# Side-chain replacements in a minibinder designed against HupD

The starting design was an 86-residue minibinder that laid its first and third helices against HupD, a hydrogenase expression/formation protein from Alphaproteobacteria. All structures and binding effects described here were computed, not measured.

Target sequence: MLVLGVGNILLSDEGIGVRAVEAFQAGYQVPDTVEVLDGGTAGMDLLDVLAGRSHVIIVDAIRSERPPGSIVRLRGEAVPALFRTRISPHQLGLSEVLAALKLIDAEPAHLSLIGIVPEDLSTTLELSPRLAAAVPTLAAMIAEELAGFGFPVAWTDTEPGAPPAPRA

Starting binder sequence: PGPEELKKQAEQESKDAELIRYLIALIEEYKNSGEKKSKEENKAVQAYIREEYEKAEKKISPKNKTLQKHLRFLREAIERLAKRFQ

In silico complex, binder last:
């Protein structure tokens, strides 16, 4: 089971997926059967990370016509379908990774996306106040999705509403 | 690196990404149609796809580790389909 946060923490809300998985990891007792990865700092290609996984939860900033801070959850074939409408002229995105994996029958068997619409993409380490306030909700949604896949996690002794300190 | 050099790098990355998208689309189309093709048609399509792969491979920067990994996965996809549609 893989929980993957993606995004660039140097571009404000672009890093929300990384921030959400950090908060999840700090707030929950994560069993050995659940791997949590920071896709923004791992230095690994997403092809290698995702290839042949049975269960994957991706947390990412998404482009949508919905207001900033809107949260969506997509599962299965809806996830690559969403990313096909997001074309980057400068680099390959998650859509191309998932398409390449499908060509060799190495796509995850169970794929979920927890996405949130960003508000601020400026060059800063700070999340916008709106997206910062959403971090606890995203962490709880990760836990709910895990339970739905049969990987239940429990709260730590730490207060669930307290955001974790950023790692140095 | 200066502003002009950064612009050239971005242009090269964009061109290289387009080649990967092209190869993905080409291989995907064959995956969806190869079962309906004769043995001779499959041999011809496979040779064409391998040629297009090699042309793209020569153009894509060897320094771009992400794109080089995509090329390796796409080569694997081509060979799997060649075996499947023998």
């Amino acid at each position: 089971m893989l929980v993957l946060g993606v995004g660039n923490i140097l571009l404000s809300d672009e890093g929300i997926g990384v921030r959400a998985v950090e908060a999840f990891q700090a707030g929950y007792q994560v069993p050995d059967t659940v791997e949590v990865l920071d896709g923004g700092t791992a230095g690994m290609d997403l092809l290698d990370v995702l290839a042949g996984r049975s269960h994957v939860i991706i947390v990412d900033a998404i482009r949508s016509e919905r207001p900033p801070g809107s949260i969506v959850r997509l599962r299965g074939e809806a996830v690559p379908a969403l990313f096909r409408t997001r074309i980057s002229p400068h680099q390959l995105g998650l859509s191309e990774v998932l398409a390449a994996l499908k060509l060799i029958d190495a796509e995850p068997a169970h794929l979920s996306l927890i996405g949130i619409v960003p508000e601020d993409l400026s060059t800063t380490l700070e999340l916008s106040p709106r997206l910062a306030a959403a971090v606890p909700t995203l962490a709880a949604m990760i836990a709910e999705e895990l339970a739905g896949f049969g990987f239940p996690v429990a709260w730590t002794d730490t207060e669930p509403g307290a955001p974790p300190a950023p790692r140095a | 690196p200066g502003p002009e050099e950064l612009k050239k790098q971005a242009e090269q990355e964009s061109k290289d990404a387009e080649l990967i998208r092209y190869l993905i689309a080409l291989i995907e189309e064959y995956k969806n149609s190869g079962e309906k093709k004769s043995k001779e048609e499959n041999k011809a399509v496979q040779a064409y796809i391998r040629e297009e792969y090699e042309k793209a491979e020569k153009k894509i920067s060897p320094k771009n580790k992400t794109l080089q990994k995509h090329l390796r996965f796409l080569r694997e996809a081509i060979e799997r389909l060649a075996k499947r549609f023998q």

Along binder helix 1, Ser14 and Arg21 hydrogen-bonded to the backbone of the target's Ser88–Gln91 loop, while Ala17 and Ile20 rested against target Leu92. Binder Arg21 and Ile24 met target Glu96, and binder Lys31 reached target Asp105. On helix 3, Leu67, His70, Phe73 and Ala77 covered a largely hydrophobic target surface that included Leu47, Leu92, Val97, Leu103 and Ile104. Binder Lys69 faced the target's acidic Asp45 and Asp48.

## Mutant 1: K31M

K31M was predicted to impair binding relative to the starting design. Binder Lys31 had formed a salt bridge with target Asp105 and a hydrogen bond to the backbone of target Lys102. Methionine has a similar length but no charged amino group, which probably explains the setback. The mutant could not be placed reliably on the target, and lysine stayed.

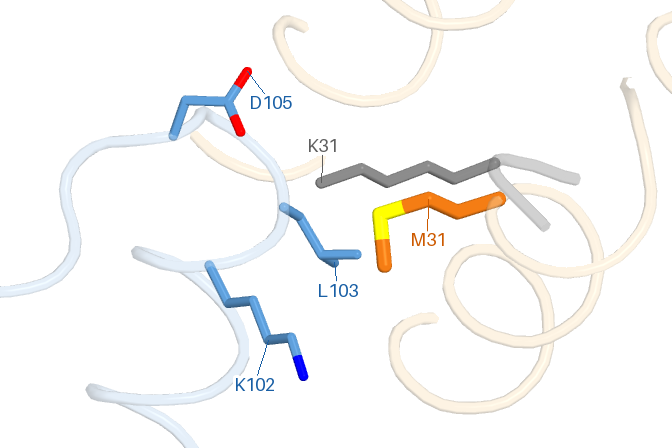
K31M beside target Lys102, Leu103 and Asp105, with the old side chain in gray, the new one in orange and target residues in blue. Here and below, any dashes link polar atoms that lie close in one sampled model; the text counts only contacts that most of the models share.

## Mutant 2: S14M and A17F

Together, S14M and A17F underperformed the starting design in silico. Binder Ser14 had hydrogen-bonded to the backbone of target Pro89, and Ala17 had lain against target Leu92. No dependable binding geometry emerged. Losing the hydroxyl or crowding the loop with larger side chains could each be responsible, and neither replacement was kept.

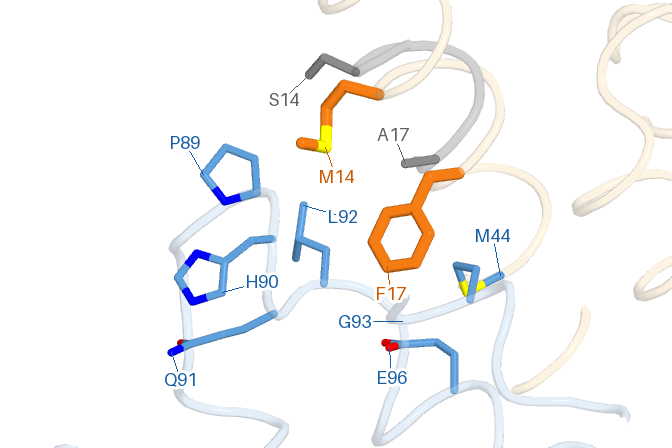
S14M and A17F near target Pro89, His90, Gln91 and Leu92.

## Mutant 3: L74R

L74R was predicted to be severely damaging, so the starting design remained the best design so far. Leu74, on binder helix 3, had only grazed target Ala100 and Leu103. The mutant's placement was uncertain, but a long, charged arginine would plausibly be hard to accommodate beside those nonpolar residues.

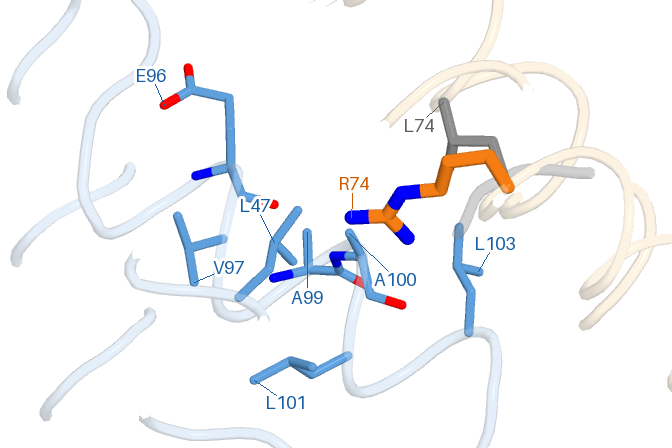
L74R laid onto the earlier design's pose, near target Glu96, Val97, Ala100 and Leu103.

## Mutant 4: L67A

L67A was predicted to improve binding greatly and became the best design so far. Leu67 on binder helix 3 had pressed against target Leu92. Alanine hardly reached that residue, while the neighbouring binder Thr66 came into contact with it. The leucine may have been too bulky for this spot, so that trimming it let the helix settle more comfortably.

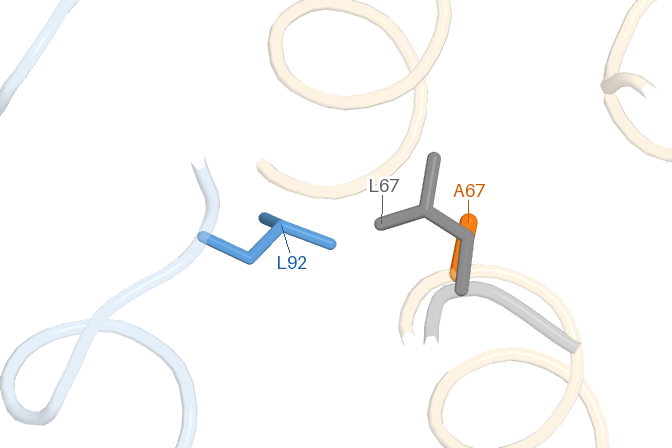
L67A next to target Leu92.

## Mutant 5: R21N

Added to the L67A design, R21N was predicted to be strongly deleterious and was dropped. Binder Arg21 had lain against target Ile87, hydrogen-bonded to the backbone of Ser88 and Gln91, and formed a salt bridge with Glu96. The mutant had no trustworthy placement. Asparagine, short and neutral, presumably could not span the target's loop and helix as arginine did.

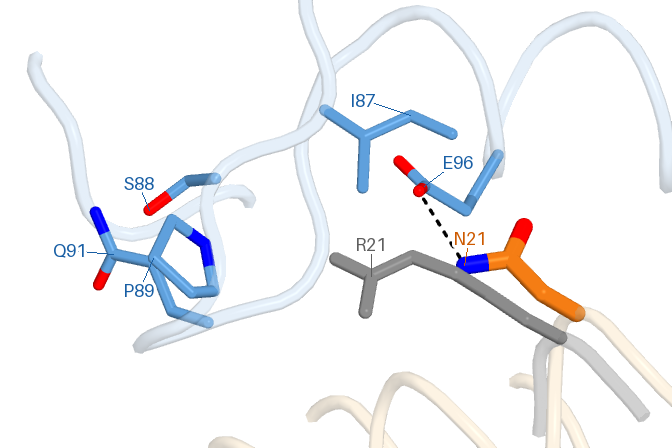
R21N with target Ile87, Ser88, Pro89, Gln91 and Glu96.

## Mutant 6: I24K

I24K underperformed the L67A design by a wide margin in silico. Ile24 on binder helix 1 had rested against target Glu96, so lysine might seem a natural partner, yet no convincing complex resulted. Nonpolar target residues such as Ala99, Ala100 and Leu103 also lie nearby, and partly burying a charge among them may have cost more than a salt bridge could repay.

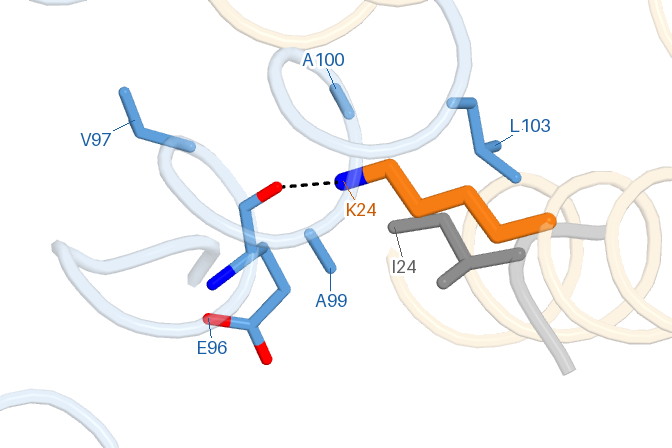
I24K among target Glu96, Val97, Ala99, Ala100 and Leu103.

## Mutant 7: I24M and E28I

The pair I24M and E28I was expected to hurt binding and was not retained. Binder Met24 kept the contact with target Glu96 and extended to Ala99 and Ala100, while Ile28 touched target Leu103 as the glutamate had. Other contacts shifted both ways: binder Arg21 gained a hydrogen bond to the backbone of target Pro89, for example, but Lys31 lost its bond to target Lys102. These exchanges do not clearly explain the decline.

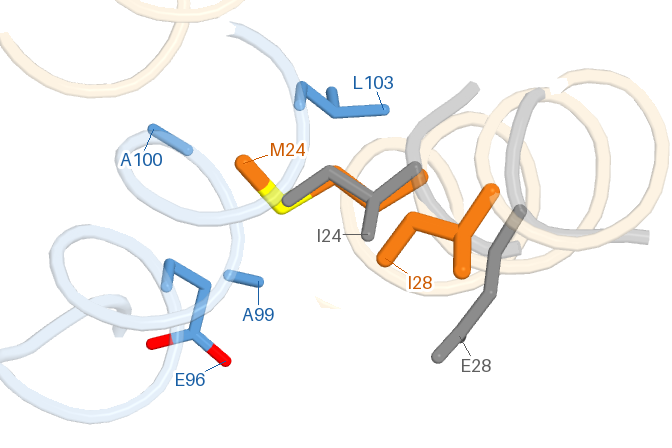
I24M and E28I facing target Glu96, Ala99, Ala100 and Leu103.

## Mutant 8: K31G and L74M

Combining K31G with L74M was predicted to be deleterious, leaving the L67A design in place. Binder Met74 made fuller contact with target Ala100 and Leu103, and binder Arg80 picked up a salt bridge to target Asp105. Gly31, however, gave up the lysine's links to target Lys102 and Asp105. That loss would fit the K31M result, and glycine also tends to weaken helices, although the effect of Met74 was not isolated.

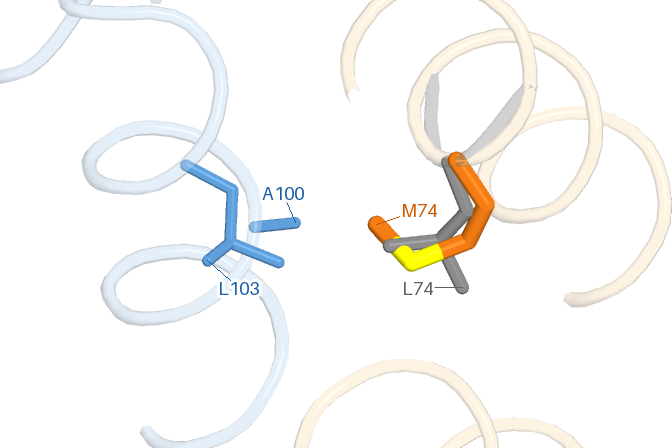
L74M beside target Ala100 and Leu103.

## Mutant 9: I24W and K69R

I24W with K69R was predicted to impair binding sharply, and both were discarded. Binder Ile24 had contacted target Glu96, and Lys69 had formed salt bridges with target Asp45 and Asp48. Because arginine preserves the charge, the bulky tryptophan seems the likelier cause, but with two replacements and no reliable model of the complex, that remains a guess.

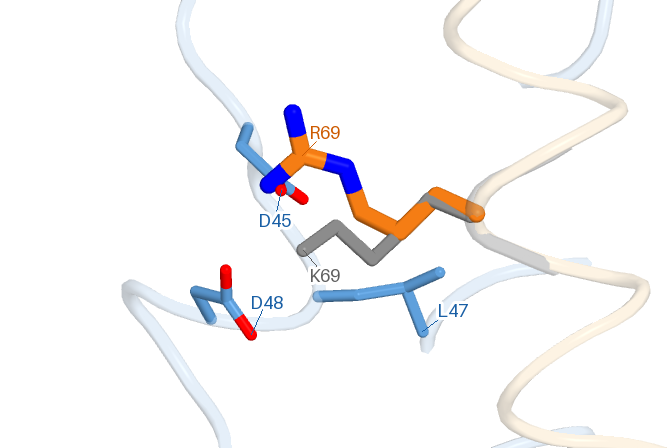
K69R laid onto the earlier design's pose, with target Asp45, Leu47 and Asp48.

## Mutant 10: A67K

A67K was expected to hurt badly, so alanine stayed. Binder Ala67 had only brushed target Leu92, and the lysine mutant found no well-defined position on the target. Both leucine and lysine fared much worse than alanine here, which suggests that there was little room for a long side chain, charged or not.

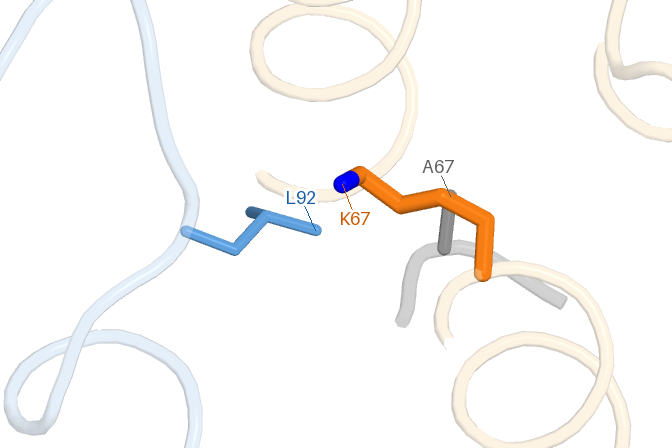
A67K superimposed on the earlier design's pose, next to target Leu92.

## Mutant 11: I24H and K69V

The combination of I24H and K69V was predicted to be roughly neutral and did not displace the L67A design. Binder His24 contacted target Ala99 and Leu103 instead of Glu96. Val69 still lay against target Asp45 and Leu47 but lacked the lysine's salt bridges, while binder Arg72 now paired with target Asp48 and Phe73 reached target Ala51. These new contacts may have made up for the lost ones.

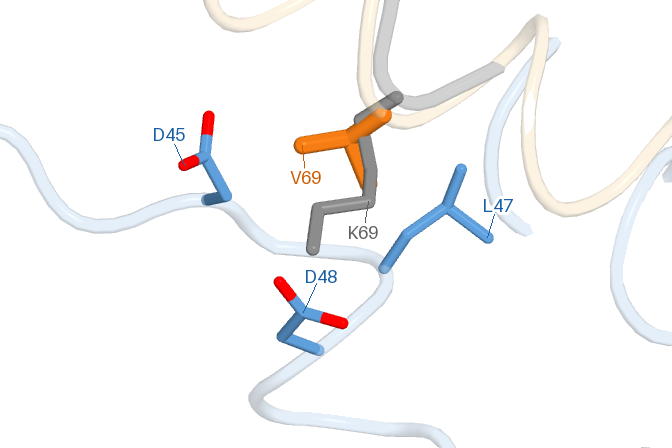
K69V with target Asp45, Leu47 and Asp48.

## Mutant 12: S14G and F73Q

S14G plus F73Q was predicted to be highly damaging and was set aside. Glycine removed the binder hydroxyl that had bonded to the backbone of target Pro89. Glutamine put a polar amide where Phe73 had covered target Leu47, Leu101 and Ile104. Either loss could have mattered, and the modelled complex was too uncertain to interpret.

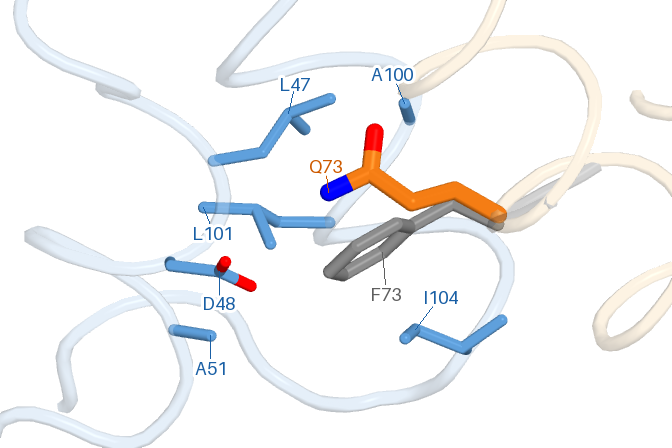
F73Q laid onto the earlier design's pose, near target Leu47, Ala100, Leu101 and Ile104.

## Mutant 13: H70F

H70F outperformed the L67A design in silico, and the best design so far now carried both replacements. Binder Phe70 retained the histidine's contacts with target Leu47, Leu92, Glu96 and Val97 and added Ala100. A slightly larger, nonpolar ring probably suited this mostly hydrophobic patch better. Elsewhere the contacts shifted, with binder Ile24 reaching target Ala99 and Lys69 leaving target Leu47.

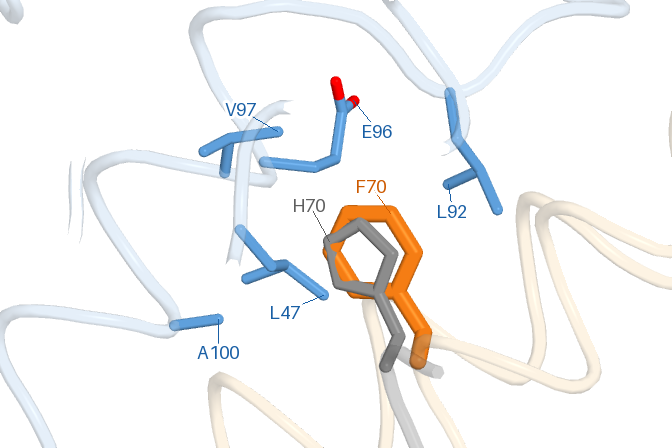
H70F surrounded by target Leu47, Leu92, Glu96, Val97 and Ala100.

## Mutant 14: K69S and F73V

K69S and F73V together were predicted to be beneficial, and they joined L67A and H70F in the best design so far. Binder Lys69 had by then merely leaned on target Asp45, whereas serine hydrogen-bonded to it. Val73 lost the ring's contact with target Leu101 but kept Leu47, Ala100 and Ile104. Further along helix 3, Glu76 and Ala77 gained contacts with target Ile104 and Leu103, respectively. Smaller side chains may have let the helix seat better, though neither replacement can be credited alone.

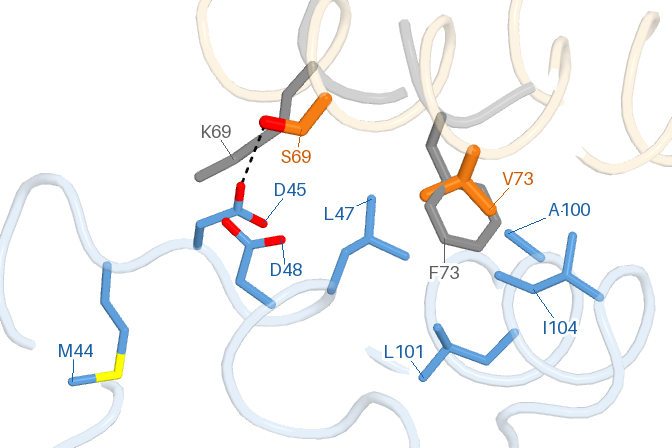
K69S and F73V near target Asp45, Leu47, Ala100, Leu101 and Ile104.

## Mutant 15: I24L and V73L

I24L with V73L underperformed the best design so far in silico and was not adopted. Binder Leu24 added target Ala99 and Ala100 to its Glu96 contact, and Leu73 touched the same residues as valine. Meanwhile binder Arg21 no longer nestled against target Pro89, and Glu28 lost touch with target Leu103. The changed side-chain shapes may have disturbed the fit, but the contacts offer no firm explanation.

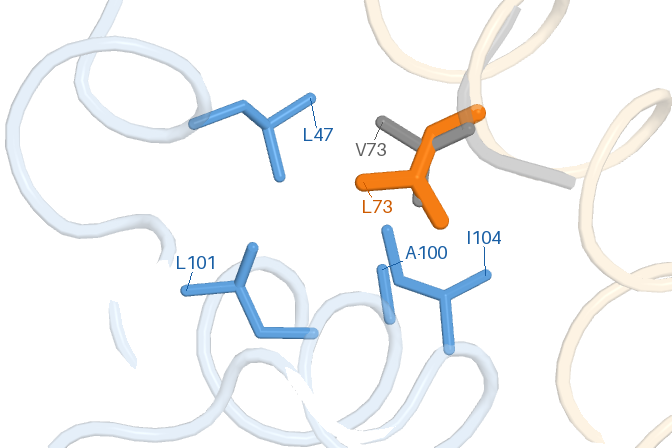
V73L with target Leu47, Ala100, Leu101 and Ile104.

## The final design

The best design overall was mutant 14, carrying L67A, K69S, H70F and F73V, all on helix 3. It far outperformed the starting design in silico, and its interface was modelled with confidence.

Final binder sequence: PGPEELKKQAEQESKDAELIRYLIALIEEYKNSGEKKSKEENKAVQAYIREEYEKAEKKISPKNKTAQSFLRVLREAIERLAKRFQ

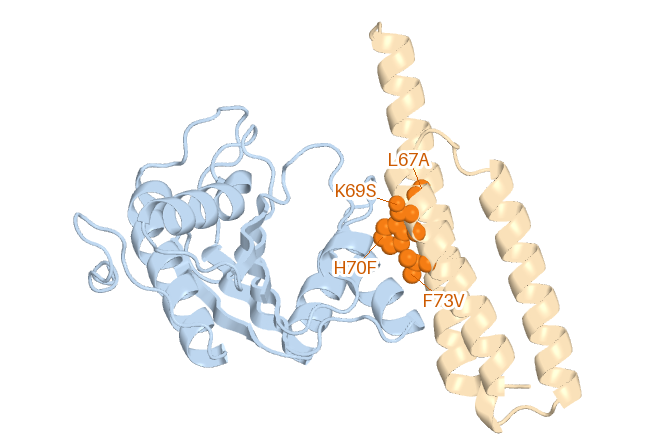
The whole final complex, with the target in pale blue, the binder in pale orange and side chains that differ from the start as orange spheres.

## What HupD wants from a binder

On binder helix 1, the predictions favored arginine at 21, linking the target's loop backbone to Glu96, and lysine at 31, meeting target Lys102 and Asp105. Serine at 14 and alanine at 17 also appeared to suit the loop, although they were changed only in double mutants. No mutant that replaced Ile24 came out ahead, though histidine was tolerated alongside K69V.

On helix 3, the predictions favored a small residue at 67 beside target Leu92, and phenylalanine at 70 in the hydrophobic patch around target Leu47 and Val97. A hydrogen-bonding serine at 69 and a compact, nonpolar valine at 73 were preferred as a pair.

The clearest things to avoid were a short, neutral substitute for binder Arg21, a long side chain at 67, and a positive charge at 24 or 74. Touching more of the target did not reliably help: predicted binding seemed to depend more on matching each side chain's size and polarity to its place.